User: Which surface of this SnoaL-like domain-containing protein from Actinomycetes does the minibinder cover?

Target: MLPRPNELLARYVALWNETDAQRRRDMVHALYAPDCTYVFYRKDPIRGHAALLEQLAYTHQVYGPMGYEFRSSNNATGHHDVVRFNWVMVSAASGEMEMSGQDIVVLAEDGRIQADYQFHDRMPSSFVYNDGYEEHGVAVRAAQPRRTGVAGP

Starting binder: PNFDELEAELKDLKRRAEKAVAEGAPEKVYQKLLDDEEKVLLQHGQRAKRVKDEAERTGDKKMMRELQAAIKRLMGVNREFMNILLQVQ

Computed backbone of the complex, before any changes:
């Protein structure tokens, strides 16, 4: 049974925010197929759980000290065995969006991720984070980053 | 906290990225630029963490505010660097 798109996105975001190595291992085993491929922006594709866990640990070492966290855009949609969604990286202190991007994932028959293709947005993005999409997306333009992110946590 | 060295390194990476795009550099150059940016962040991130931990331990709210402001400024430069790389395939 394939997962609901926004439930998959929530699990993805939780994984990337998890600082405990053993919990990350359990999450990767549950979320990714054992022979998964992950294509990070401008990196050689990585394969399998061990390589993905190494990359997760590295990302925490690089960005964790800078006080950033990932948040769900709550905008995942899917069809066939493919799901696409956005993610944001925000300052935990101010809630300001520092980066955003999109992943396109291909699911295995058991609903685990078989392949994950990651893209980054140019900033400032027309994609405005607000803890999830409004139904039509139009309302989120009123909280534009140019106004210094006054709608932060 | 003084992060002038980190800011200078990020600005140099930005300049190198601008040159690489202007010259039509091959993919390996962009991969190395990204790797170098991550190494710079990693090297200075440990110092930023030590400053944060000390400010928390001593209750130094002024130092905490200064650290947060410095990080925000530095990540602005880093965002500009990433935007340059994102101009090319």
């Amino acid at each position: 049974m394939l997962p609901r798109p926004n439930e998959l996105l929530a699990r993805y975001v939780a994984l990337w925010n998890e600082t405990d190595a053993q919990r990350r291992r359990d999450m990767v085993h549950a979320l990714y197929a054992p022979d998964c491929t992950y294509v990070f922006y401008r990196k050689d594709p990585i394969r399998g759980h061990a390589a993905l866990l190494e990359q997760l640990a590295y990302t925490h070492q690089v960005y964790g000290p800078m006080g950033y966290e990932f948040r769900s855009s709550n905008n995942a949609t899917g069809h066939h065995d493919v799901v696409r969604f956005n993610w944001v990286m925000v300052s935990a202190a101010s809630g300001e969006m520092e980066m955003s991007g999109q992943d396109i994932v291909v699911l295995a028959e058991d609903g685990r991720i078989q392949a994950d293709y990651q893209f980054h947005d140019r900033m400032p993005s027309s994609f405005v984070y607000n803890d999830g999409y409004e139904e039509h997306g139009v309302a989120v333009r009123a909280a534009q980053p140019r106004r210094t992110g006054v709608a932060g946590p | 906290p003084n992060f002038d060295e980190l800011e200078a390194e990020l600005k140099d990476l930005k300049r190198r990225a601008e040159k690489a795009v202007a010259e039509g550099a091959p993919e390996k150059v962009y991969q190395k630029l990204l790797d170098d940016e991550e190494k710079v962040l990693l090297q200075h991130g440990q110092r930023a963490k030590r400053v944060k931990d000390e400010a928390e331990r001593t209750g130094d709210k002024k130092m905490m505010r200064e650290l947060q402001a410095a990080i925000k400024r530095l990540m602005g430069v880093n965002r500009e660097f990433m935007n340059i790389l994102l101009q090319v395939q």

Expert: The binder's second and third helices cover the target's Y41–K43 loop, a helical stretch from Y58 to M66, strand residues including Y68, E98 and H120, and the loop bearing R122 and M123. The structures are models, so every effect on binding is a prediction too.

User: Binder N83, in helix 3, rests on target M123 and hydrogen-bonds to its backbone. Where does the N83V variant stand against the starting design?

Expert: Level with it in predicted binding. Valine cannot make that bond and only grazes M123, so the bond seems dispensable.

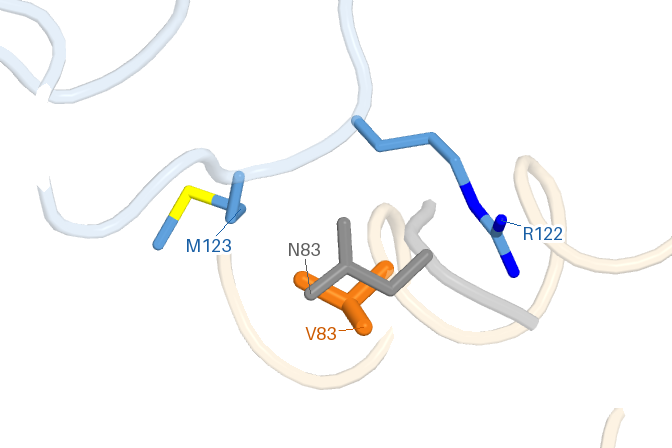
N83V near target R122 and M123, with the old side chain gray, the new one orange and target residues blue. Here and below, any dashes link polar atoms that lie close in one sampled model; some don't hold up in repeat predictions, and the text doesn't count them.

User: Does N83I, at the same M123 contact, reduce binding?

Expert: No, predicted binding holds. Isoleucine finds no lasting partner, though binder D35 gains a salt bridge to target K43. N83 stays.

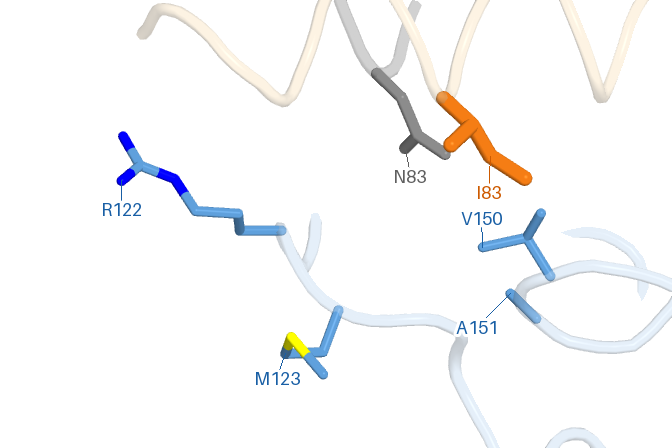
N83I with target R122, M123, V150 and A151.

User: Binder M75, in helix 3, lies against target Y68. Is it true that M75L would leave binding unaffected?

Expert: Yes, essentially, in the model. Leucine meets target Y68 and E98, and probably substitutes well as another sizable, helix-friendly hydrophobe.

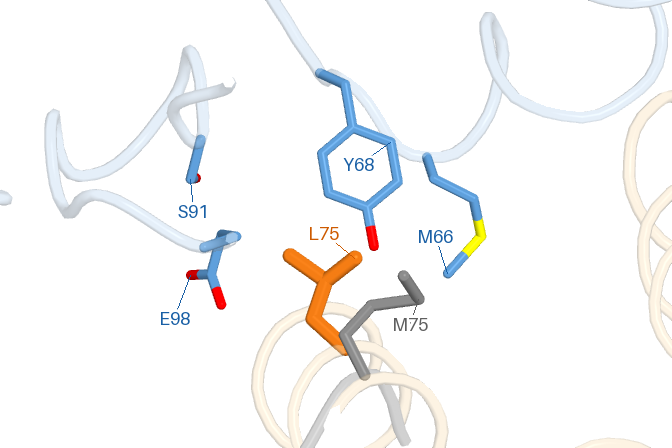
M75L with target M66, Y68, S91 and E98.

User: Binder Q31, in helix 2, leans on target R42. Where does Q31M stand?

Expert: Level, by prediction. Methionine touches target R42 and K43, but extra contact with these flexible, charged residues apparently adds little.

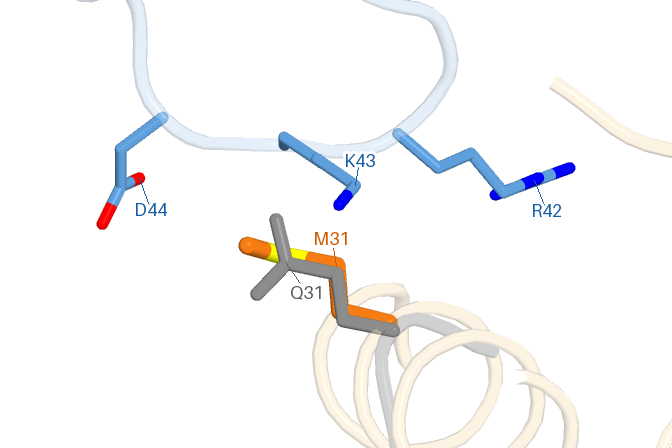
Q31M with target R42, K43 and D44.

User: Binder K72, in helix 3, forms a salt bridge with target E96. Does K72M reduce binding?

Expert: No, modelled binding holds. Methionine loses the bridge and just brushes target S91, S94 and E98. The charge pair may be worth little, or new contacts from binder L74 and M75 may compensate.

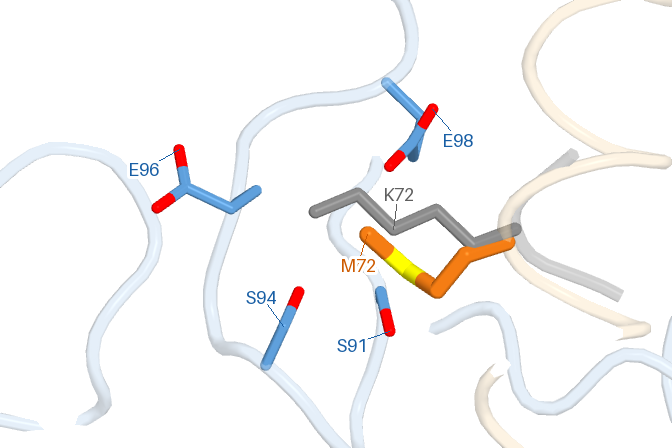
K72M with target S91, S94, E96 and E98.

User: Binder E37, in helix 2, only skims target Y63. Is it true that E37Q would leave binding unaffected?

Expert: No, binding is predicted to rise, and this variant becomes the running best. Glutamine has no steady target contact. Nearby, binder L34 gains contact with target R42, binder D35 pairs with target K43, and binder E38 makes a backbone hydrogen bond to target Y58. Removing a negative charge may help the helix settle, but the explanation is indirect.

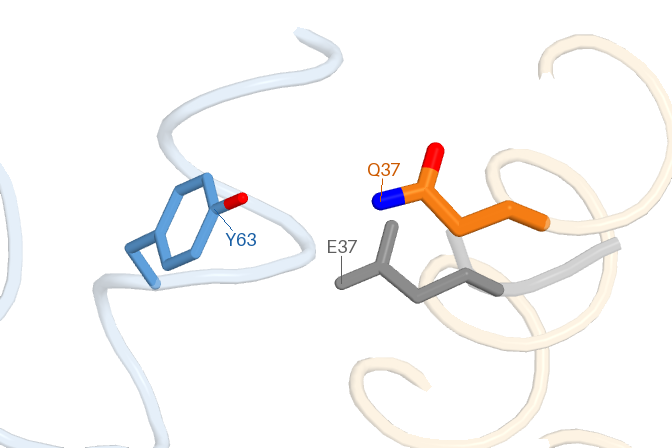
E37Q with target Y63.

User: Binder L86, in helix 3, nestles against target Y41, H120 and R122. Where does L86Q stand relative to the running best?

Expert: Level in predicted binding. Glutamine still touches Y41 and R122, with a backbone hydrogen bond to Y41 and another bond to the backbone of H120. Polar bonding plausibly offsets the lost hydrophobicity.

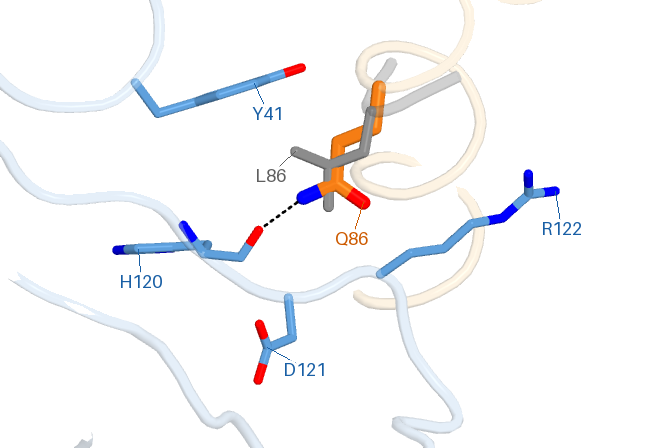
L86Q with target Y41, H120, D121 and R122.

User: Binder L41, in helix 2, sits against target V62. Does L41M reduce binding?

Expert: No, it increases predicted binding and joins E37Q in the running best. Methionine keeps the V62 contact, while binder L34 shifts from target R42 to K43 and binder E38 also presses against K43. The flexible, unbranched side chain may let the helix seat better.

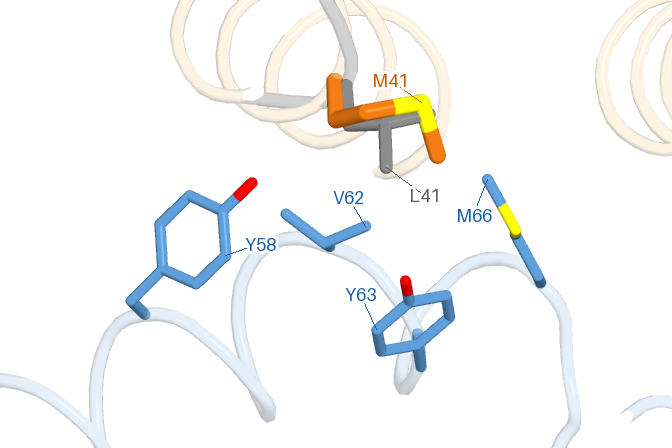
L41M with target Y58, V62, Y63 and M66.

User: Binder L33, in helix 2, has no stable target contact. Is it true that L33I would leave binding unaffected?

Expert: Yes, the prediction hardly moves. Isoleucine also stays clear of the target, which probably explains why.

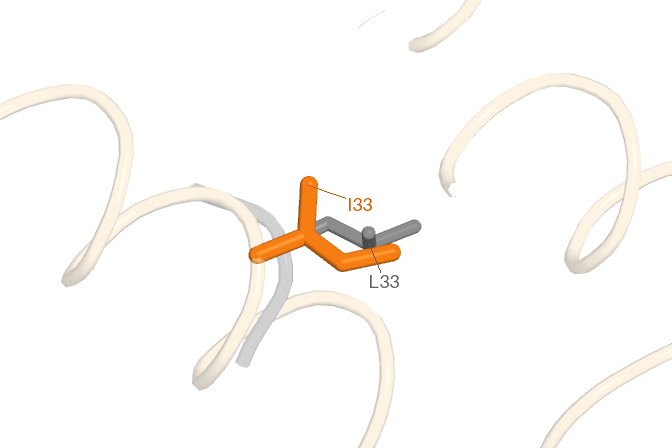
L33I, with no target residue close enough to draw.

User: In the running best, binder M75 contacts target Y63, M66, Y68 and E98. Where does M75V stand?

Expert: Far behind in predicted binding. Valine keeps Y68 and E98 but loses Y63 and M66, and binder L34 and E38 lose their packing against target K43. Leucine is tolerated in the starting design with the same partners as valine, so the contacts alone don't explain this. Valine's shorter reach and helix-unfriendly branching beside the backbone are likely causes. M75 stays.

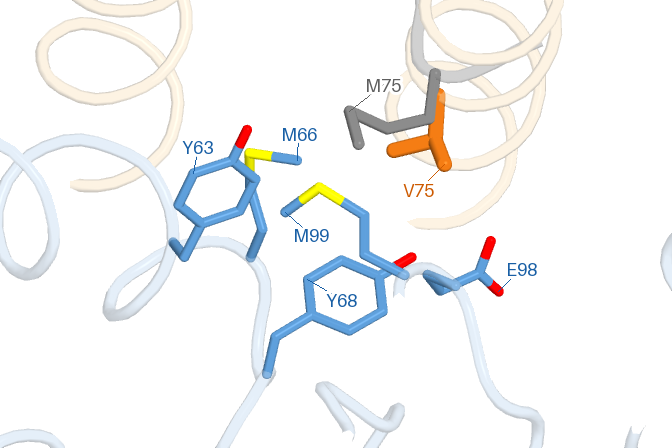
M75V with target Y63, M66, Y68, E98 and M99.

User: Binder Y30, in helix 2, lies along target R42. Does Y30H reduce binding?

Expert: No, computed binding holds. Histidine keeps a ring against R42 and adds a hydrogen bond, perhaps balancing the loss of binder E27's salt bridge to that arginine.

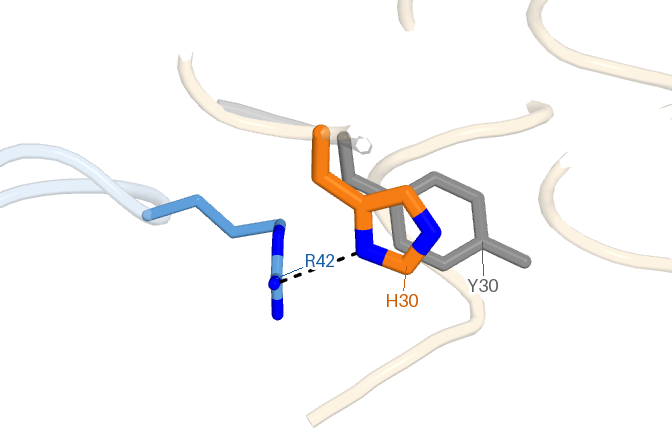
Y30H with target R42.

User: Binder Q89, the last residue, grazes target R42. Is it true that Q89L would leave binding unaffected?

Expert: Yes, as modelled. Leucine settles on target Y41, while target R42 trades binder E27, Y30 and Q31 for L34 and E38. The gains and losses seem to cancel.

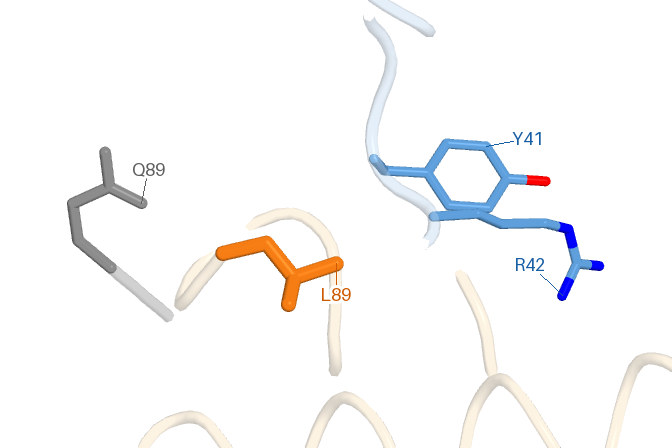
Q89L with target Y41 and R42.

User: Binder E38, in helix 2, touches target K43 and Y58, with a salt bridge to the former and a backbone hydrogen bond to the latter. Where does E38D stand?

Expert: Level, by prediction. Aspartate keeps the bridge and both touches and hydrogen-bonds to Y58, suggesting that either acid has enough reach.

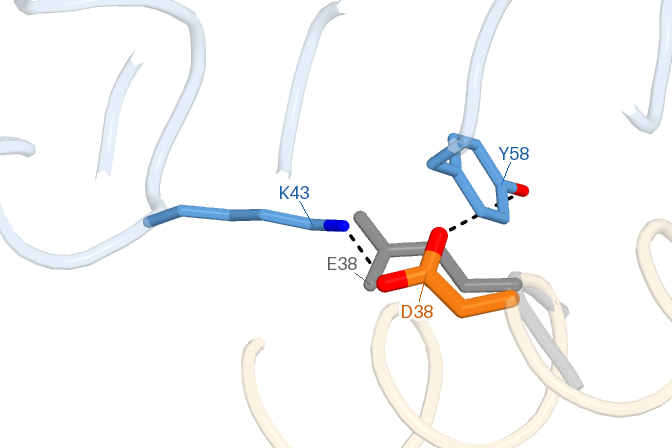
E38D with target K43 and Y58.

User: Binder V88, in the terminal loop, makes a backbone hydrogen bond to target R42. Does V88L reduce binding?

Expert: No, predicted binding holds. Leucine rests against R42 instead of bonding to it, apparently an even exchange.

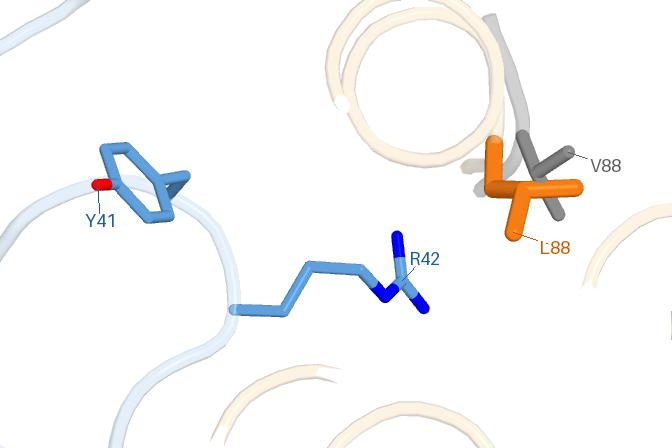
V88L with target Y41 and R42.

User: Is it true that Q89E, replacing the binder glutamine that grazes target R42, would leave binding unaffected?

Expert: Yes, essentially, in the prediction. Glutamate forms no lasting contact despite the nearby positive charge, perhaps because the chain end is too mobile.

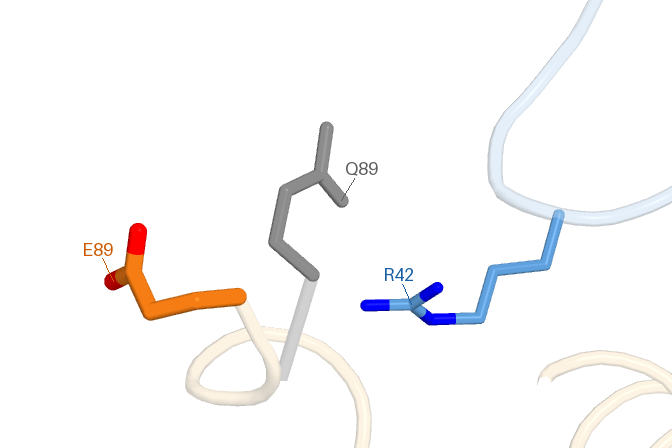
Q89E with target R42.

User: Binder A48, in helix 2, lightly touches target P65. Where does A48P stand?

Expert: Behind the running best in predicted binding, so A48 stays. Proline contacts target P65 and M66, but binder Q31 loses its bond to the backbone of target R42, and binder L34 and E38 no longer press against target K43. Proline lacks the backbone NH a helix needs, so it probably distorts helix 2.

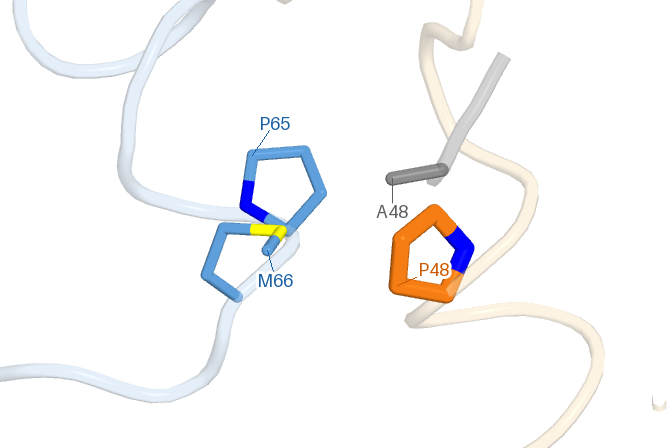
A48P with target P65 and M66.

User: Binder Q87, in helix 3, leans on target R122. Does Q87H reduce binding?

Expert: No, modelled binding holds. Histidine keeps the contact and adds a hydrogen bond, which may gain little if it merely replaces one to water.

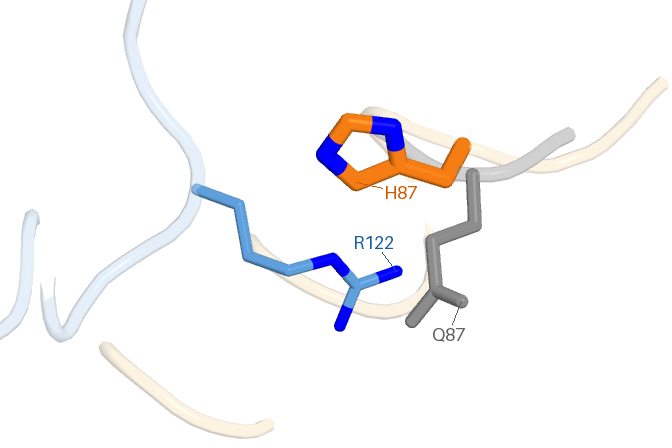
Q87H with target R122.

User: Which design is best overall, and what does this target want from a binder?

Expert: The best carries E37Q and L41M. Its predicted binding is far better than the starting design's, and its interface is modelled with confidence.

Final binder: PNFDELEAELKDLKRRAEKAVAEGAPEKVYQKLLDDQEKVMLQHGQRAKRVKDEAERTGDKKMMRELQAAIKRLMGVNREFMNILLQVQ

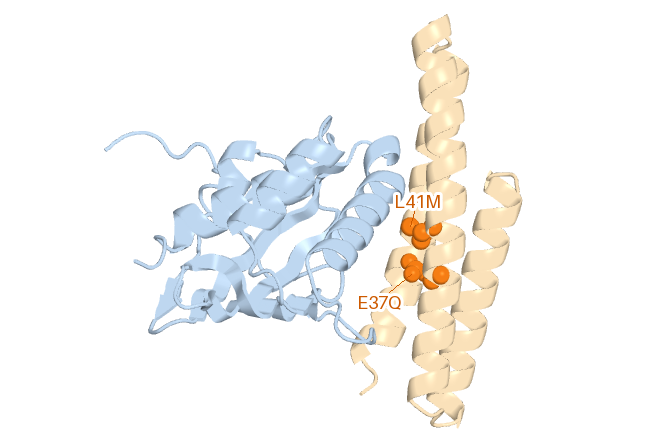
The final complex, with the target pale blue, the binder pale orange and the side chains that differ from the start as orange spheres.

On the binder, the predictions favor a sizable hydrophobe at 75, facing target Y63, M66, Y68 and E98, methionine over leucine at 41 against target V62, and neutral glutamine over glutamate at 37. Either acid serves at 38, beside target K43 and Y58, and either leucine or glutamine at 86, beside target Y41, H120 and R122. Binder E27 and R79 form salt bridges with target R42 and E98, though neither is tested by substitution.

Binder positions 30, 31, 72, 83 and 87–89 tolerate the replacements tried, and extra contacts there bring no clear predicted gain. The substitutions to avoid, by these predictions, are short, branched valine at 75 and proline at 48 within helix 2.